Mutating a minibinder against an RNA polymerase sigma factor

The target was an RNA polymerase sigma factor from Acidobacteriota.

Target sequence: MTVAIAVMDYAETDQRERLSHEQFERFYTRTMSRLRFYICRVASNEAIADDILQESYIRLLNAPPMTERERKSYLYRVATNLITDHWRAENRRQRWWGEWFRRATQVRSGGLDLGFDVWQLFALVSIRDRALLWLAYVEEADHQEIASTLHLREMSVKVLLHRARRRMEAVLRKHGFEESDG

Starting minibinder: MSERTLDRLLEFARRRASRNSSDDEKADRIWKIILKAMVIASMDDNDPQGYAELKRAFKEFIEEA

Computed backbone of the complex, before any changes:
């Protein structure tokens, strides 16, 4: 996946496209790997990750001018919308995927490669909870940025993030991470 | 692999979160450590600077507690 088309046009509008090209390249280089990882983890679907990644950057290229922080929020907003659109389309068939998912997350005792794939546990909370946790703690977005990204009221972010933490904590506890209750 | 480090950090941070969940600032710091540890453990060969930053933040959190 690339933005080669945008690069090929730069020679015709050199001064304007050079500033835009350099800004885009720096931003893409800083953001692409983590955004791709975000999409993979929040959507739990590798097959759509590259498409969503490409579409997100295409929409950014067509967006009005904004600051770099606003650009990052916009990028994650677009990606999150695309993830939820895809998930809604799959929701009607989610029942048989749910059976597979529950089986896949049930860790066998006996210590087979138990490299606890914490990302499988991460997938046990809702898409909104995953996005809240990632934006707050991986991207270190403030509450205003999170609200803008997720189409929430800023005043709700504190409560929703608290609930997301508690749900994720319950998942971890149930799978033996805290205090080794066994 | 960084799995051992991730497990130790998650276990410690989760235990602290359980004990005192009424302090939102403390909970935020704990969960920042947890989530960044999860990302870095998945990509530790590619981000030695992020690993050093995580170790530093974890060390500061322990010393302040």

Nothing here was measured: every structure and every outcome was a computed prediction.

1. The first step made three mutations in the binder's first helix, Asp7Arg, Glu11Arg and Arg14Ala, and predicted affinity rose. The two acids had only grazed target Phe177, whereas the arginines lay against it, probably using their long aliphatic stems. Position 14 gave up a salt bridge to target Glu178, and its alanine settled on target Leu172. Binder Trp31 also gained a hydrogen bond to target Glu169. This design became the incumbent, the best so far and the basis for further mutations.

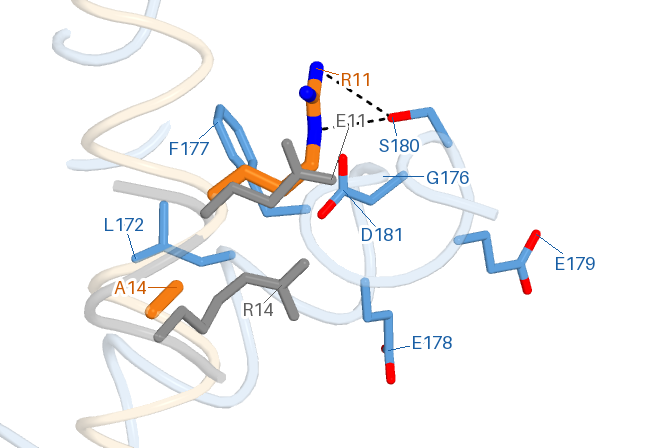
Binder mutations Arg14Ala and Glu11Arg, old side chains in gray and new in orange, with target residues including Leu172, Phe177 and Glu178 in blue. In every panel, a dashed line is a polar contact in that particular model; the text follows the consensus of the predictions, so the two can differ.

2. Next came Phe12Arg and Arg15Thr in the first helix and Leu35Met in the second. The modelled interface improved. Phe12 had made no steady contact, but Arg12 formed a salt bridge with target Glu179, whose backbone also hydrogen-bonded to binder Thr15. Leu35 had rested on target Tyr137 and Val138; the longer, more flexible methionine also reached Trp119, Phe122, Leu133 and Trp134. Either the polar contacts or the fuller hydrophobic packing could have been responsible, and all three mutations were kept.

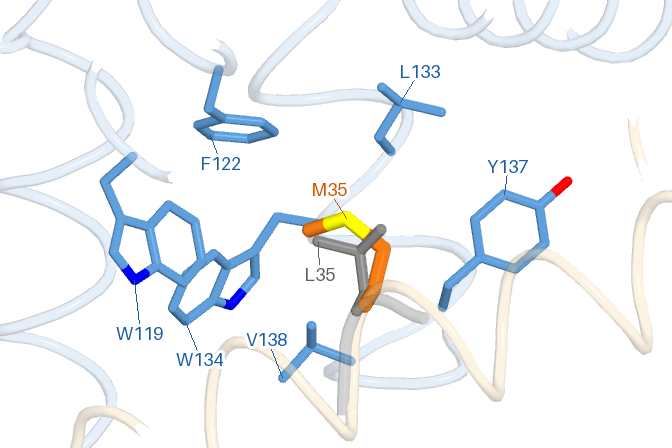
Binder Leu35Met among target Trp119, Phe122, Leu133, Trp134, Tyr137 and Val138.

3. With Ala17Gln, Asp24Ser and Asp45Pro, predicted affinity was far lower. The variant could not be placed reliably on the target, so only the old contacts offered clues. Binder Ala17 had touched target Glu169, while Asp45, in a binder loop, had no steady partner. Binder Asp24 had paired with target Lys158 and Arg165, making the loss of its charge one plausible cause. The incumbent stayed.

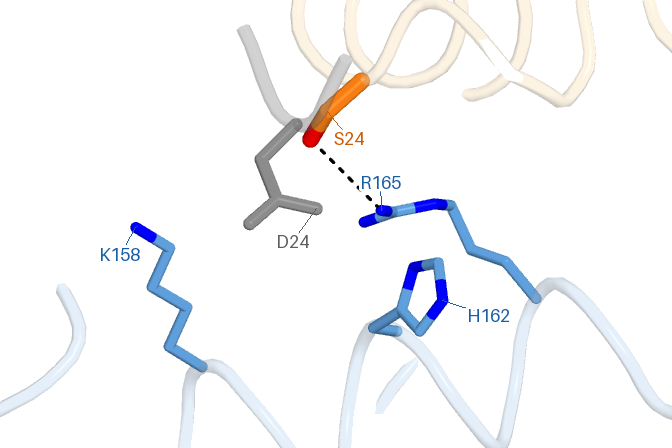
Binder Asp24Ser beside target Lys158, His162 and Arg165.

4. Leu6Met, Arg12Glu and Ser21Asp were together computed to be strongly unfavorable, and were dropped. In a binder loop, Asp21 met target Arg166, but binder Met6 and Glu12 found no lasting contact. The salt bridge from position 12 to target Glu179 vanished, as did binder Thr15's hydrogen bond. An acid facing this acidic target loop was probably repelled.

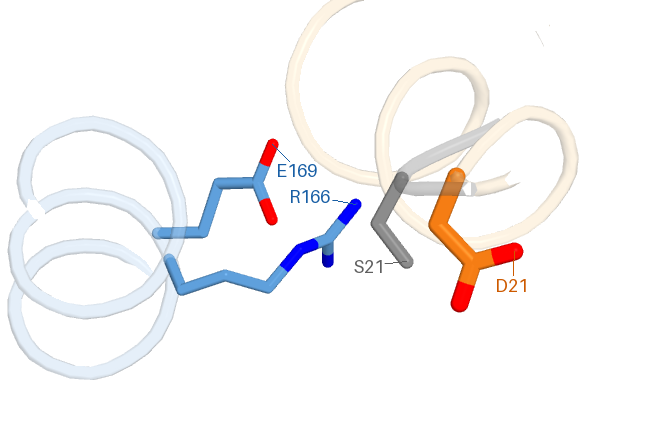
Binder Ser21Asp near target Arg166 and Glu169.

5. This step paired Thr15Lys with Ser42Tyr, and predicted affinity fell sharply. Lysine lay on target Phe177 in place of threonine's hydrogen bond to the Glu179 backbone. In the binder's second helix, tyrosine still touched target Phe37 and Trp119 but lacked serine's hydrogen bond to that tryptophan. Added bulk apparently did not make up for well-placed hydroxyls, and neither mutation was retained.

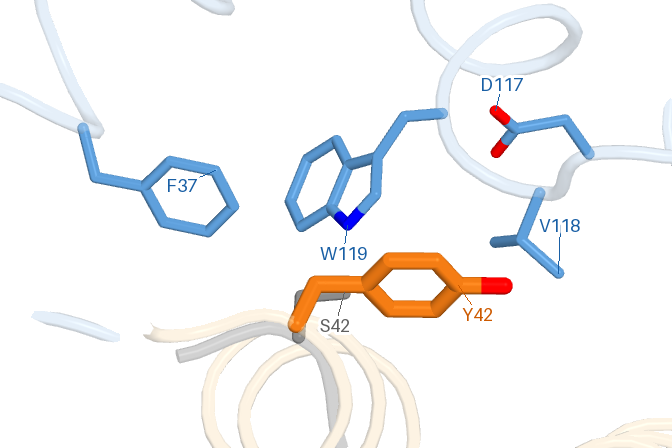
Binder Ser42Tyr with target Phe37 and Trp119.

6. Thr15Lys returned alongside Leu10Tyr, and the modelled interface deteriorated badly. Binder Leu10 had contacted target Val118 and Phe177; tyrosine exchanged Phe177 for Leu114. Binder Lys15 now formed a salt bridge with target Asp181, but binder Arg7 and Arg11 lost contacts along the same target loop. Both Lys15 variants thus pointed toward keeping threonine, although neither tested it alone. The incumbent held.

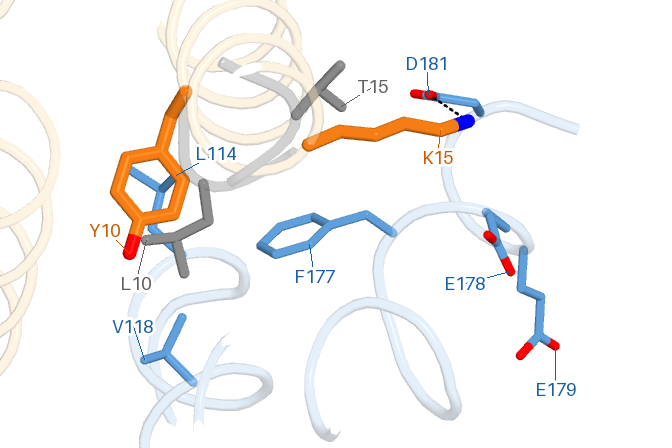
Binder Thr15Lys and Leu10Tyr with target Leu114, Val118, Phe177, Glu179 and Asp181.

7. Leu6Ile, Met35Leu and Val39Ala were expected to hurt greatly and were set aside. No trustworthy binding geometry emerged. Binder Leu6 had been marginal, but Met35 and Val39 had both covered target Trp119, Trp134 and Val138. Leucine had already occupied position 35 in the starting design, so shortening residue 39 as well may have left this hydrophobic patch underfilled.

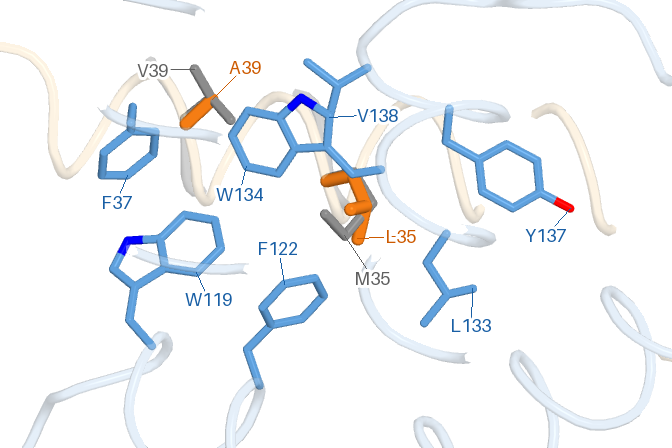
Binder Met35Leu and Val39Ala with the target patch around Trp119, Trp134 and Val138.

8. After Arg7Met and Ala27Tyr, predicted affinity was lower. Methionine moved position 7 from target Phe116 and Phe177 to Val118 and Leu121. Tyrosine kept alanine's contact with target Arg165 and added a hydrogen bond to Glu169. Losses elsewhere seemed to outweigh this: binder Leu10 left target Phe177, binder Thr15 lost its hydrogen bond, and binder Asp24 its salt bridge to target Arg165. The incumbent was unchanged.

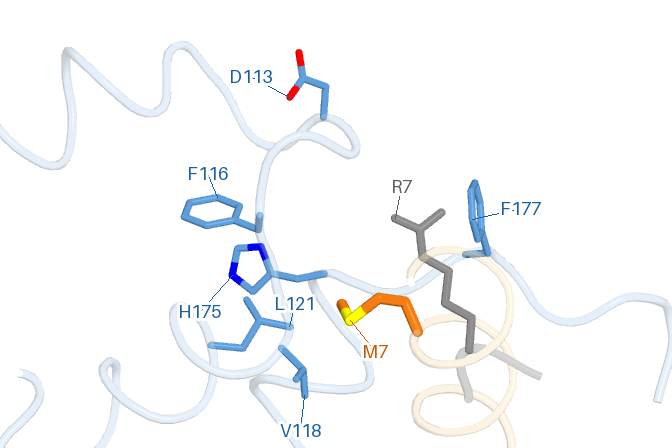
Binder Arg7Met with target Phe116, Val118, Leu121 and Phe177.

9. Thr5Ala and Ser18Arg, both in the first helix, were computed to be favorable. Position 5 had no steady target contact in either form. Ser18 had only brushed target Glu169, while arginine reached a salt bridge with target Glu178 and lay against Arg173 despite their like charges. Binder Arg16 also gained a salt bridge to target Glu179. The contacts suggested Arg18 as the contributor, without isolating it, and both mutations entered the new incumbent.

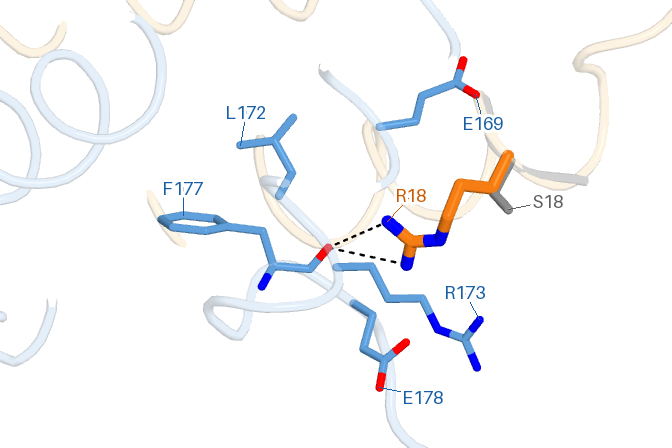
Binder Ser18Arg near target Glu169, Arg173 and Glu178.

10. The second helix then received Ala27Ser, Lys36Leu and Val39Tyr, and predicted affinity fell steeply. Serine preserved the contact with target Arg165, but leucine could not replace lysine's salt bridge to target Glu140. Tyrosine reached target Arg34 while giving up Trp119 and Val138, perhaps because its ring was too large for valine's niche. None was carried forward.

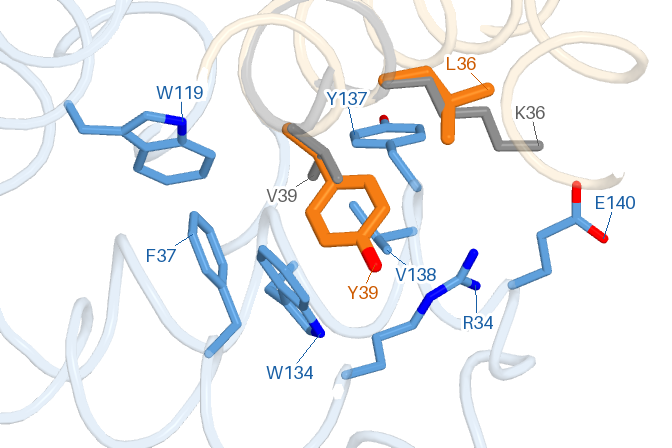
Binder Val39Tyr and Lys36Leu with target Arg34, Phe37, Trp119, Trp134 and Glu140.

11. Arg12Gln, Ala17Thr and Arg18Asp made the modelled interface deteriorate severely. The binder shifted, and none of the new side chains held a steady contact. The arginines' salt bridges to target Glu179 and Glu178 were gone, along with alanine's contact with target Glu169. This fitted a need for positive charge opposite the acidic loop, and the incumbent remained.

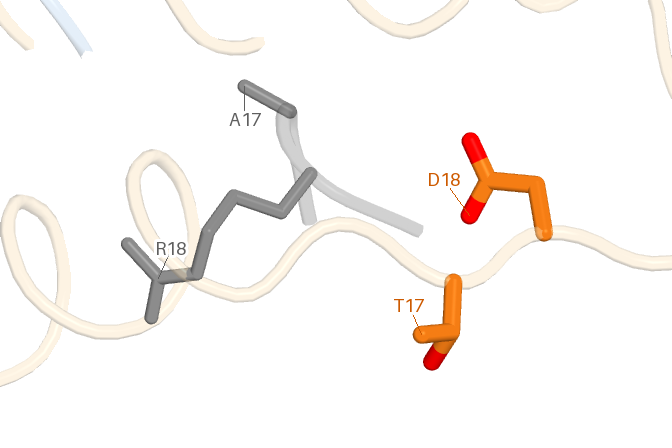
Binder Arg18Asp and Ala17Thr, with the earlier binder superimposed on the variant's pose.

12. For Ala14Gly with Ala27Leu, predicted affinity was much lower, and the pair was discarded. The binder's placement became too uncertain to read new contacts. The alanines had sat against target Leu172 and Arg165, respectively. Glycine removed a packing methyl group and may have loosened the helix. Crowding by leucine was a less obvious explanation, since the larger tyrosine had found room at position 27 in step 8.

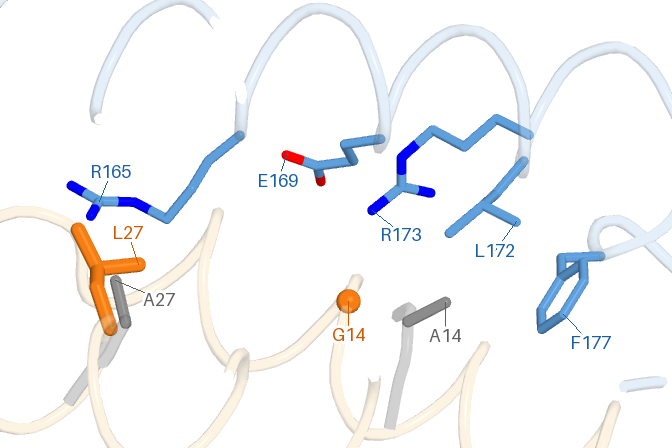
Binder Ala14Gly and Ala27Leu with target Arg165, Glu169 and Leu172.

13. The combination of Ala17Lys, Trp31Asp and Val39Tyr was computed to be highly unfavorable. It yielded no dependable arrangement of the complex. Binder Trp31 had spanned target Leu133, Tyr137, Arg165, Met168 and Glu169, a surface that a small, charged aspartate could hardly cover. Still, Val39Tyr had also featured in step 10, so the blame could not be assigned to one mutation. The incumbent stood.

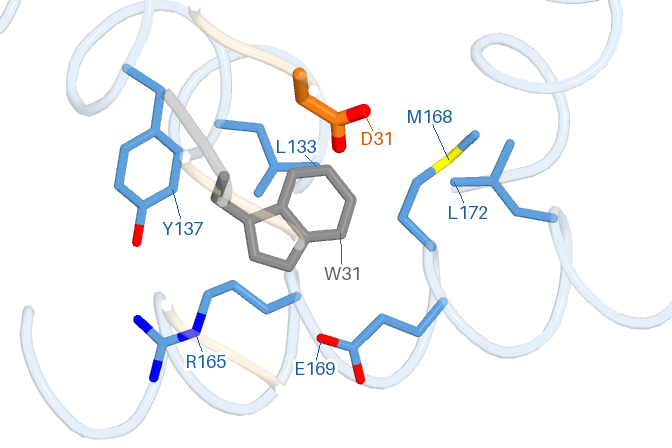
Binder Trp31Asp, overlaid on the earlier design's pose, with target Leu133, Tyr137, Arg165, Met168 and Glu169.

14. Leu10Met and Asp28Glu followed, and predicted affinity fell a long way. The local contacts did not explain it: methionine kept target Phe177 and added Val118, while glutamate retained aspartate's bonds to target Tyr137 and Arg165. Elsewhere, binder Ala14 lost target Leu172, and binder Thr15 and Arg16 lost their bonds to target Glu179. The longer side chains may have nudged the first helix. Neither was adopted.

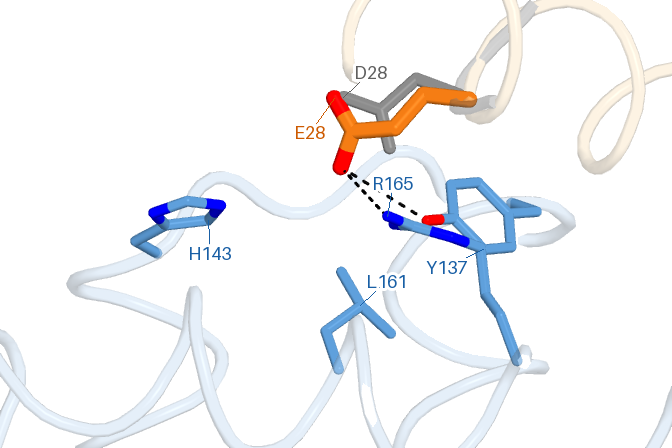
Binder Asp28Glu with target Tyr137, His143, Leu161 and Arg165.

15. Glu3Leu, Leu6Val and Ala14Tyr were expected to hurt. Binder positions 3 and 6 both let go of target Leu114, whose backbone had hydrogen-bonded to the glutamate. Tyrosine kept target Leu172 and added Phe177, but binder Leu10 lost that same ring, possibly displaced by the newcomer. Binder Arg12 lost its salt bridge too, and the incumbent was retained.

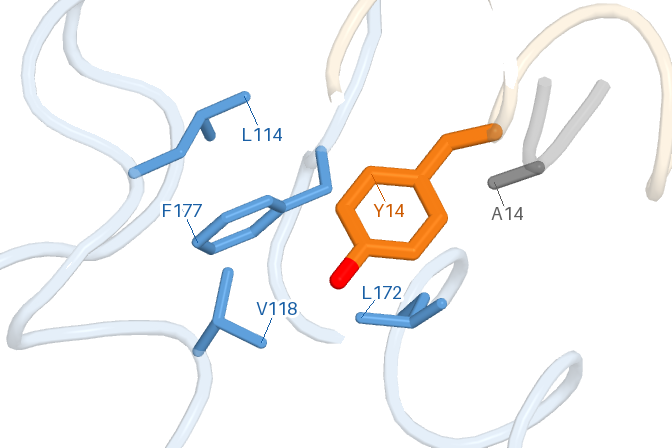
Binder Ala14Tyr with target Leu114, Val118, Leu172 and Phe177.

16. With Glu3Pro, Leu6Lys and Arg7Pro, the modelled interface deteriorated greatly. All three original residues had touched target Leu114, and binder Arg7 had paired with target Asp117; their replacements made no steady contacts. The binder moved, bringing its Phe58 and Ile62 onto target Leu172. Proline, lacking a backbone amide hydrogen, may have disrupted the start of the first helix. These mutations were left behind.

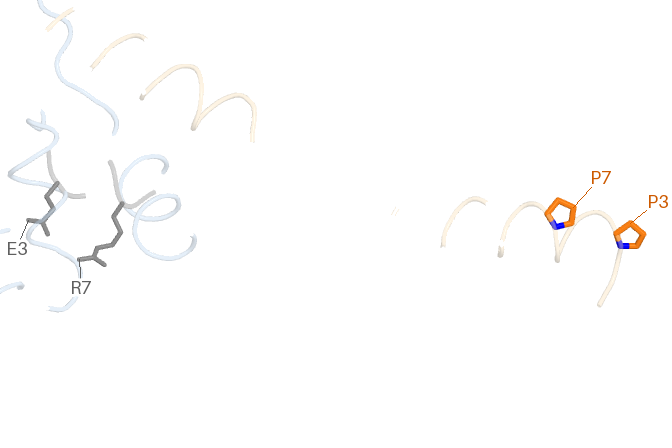
Binder Arg7Pro and Glu3Pro, with the earlier binder aligned to the variant's pose.

17. Ala14Ser, Arg18Glu and Ala41Leu gave a far lower predicted affinity. The alanines' contacts with target Leu172 and Leu114 disappeared, as did the arginine's salt bridge to target Glu178. The binder again changed position, presenting its Phe58, Lys59 and Ile62. As in step 11, an acid at position 18 may have been repelled, though crowding at position 41 was also possible. The incumbent kept its place.

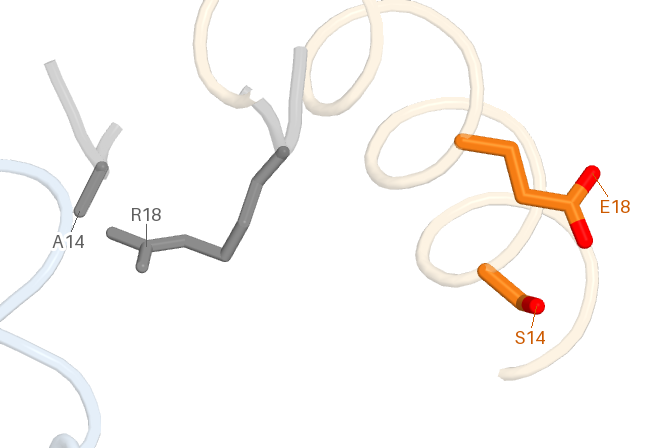
Binder Arg18Glu and Ala14Ser, with the earlier binder placed in the variant's pose.

The best design overall came from step 9 and carried Thr5Ala, Asp7Arg, Glu11Arg, Phe12Arg, Arg14Ala, Arg15Thr, Ser18Arg and Leu35Met. Its interface was modelled with confidence, and its predicted affinity was far higher than that of the starting design.

Final sequence: MSERALRRLLRRAATRARRNSSDDEKADRIWKIIMKAMVIASMDDNDPQGYAELKRAFKEFIEEA

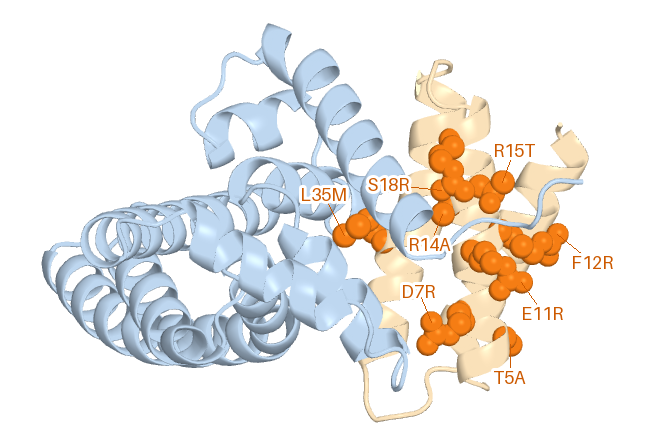
The whole final complex, with the target in pale blue, the binder in pale orange and the side chains changed from the start as orange spheres.

The predictions favored a binder whose second helix covered the target's hydrophobic surface around Trp119, Trp134 and Tyr137 with a broad aromatic Trp31, flexible Met35 and Met38, and compact Val39. Polar partners framed that core: binder Asp24 and Asp28 faced target Arg165, binder Lys32 and Lys36 faced target Glu140, and the small hydroxyl of binder Ser42 bonded to target Trp119.

On the first helix, they favored arginines at positions 11, 12, 16 and 18 opposite target Glu178 and Glu179, another at 7 for target Asp117, threonine at 15 for the target backbone, leucine at 10 for target Phe177, and alanines at 14 and 17. Because mutations always came in groups, these individual preferences remained inferences. With that caution, the predictions argued against acids at binder positions 12 and 18, proline or glycine in the first helix, removing the salt bridges around the core, and resizing side chains that already fitted, even when the replacement gained a contact of its own.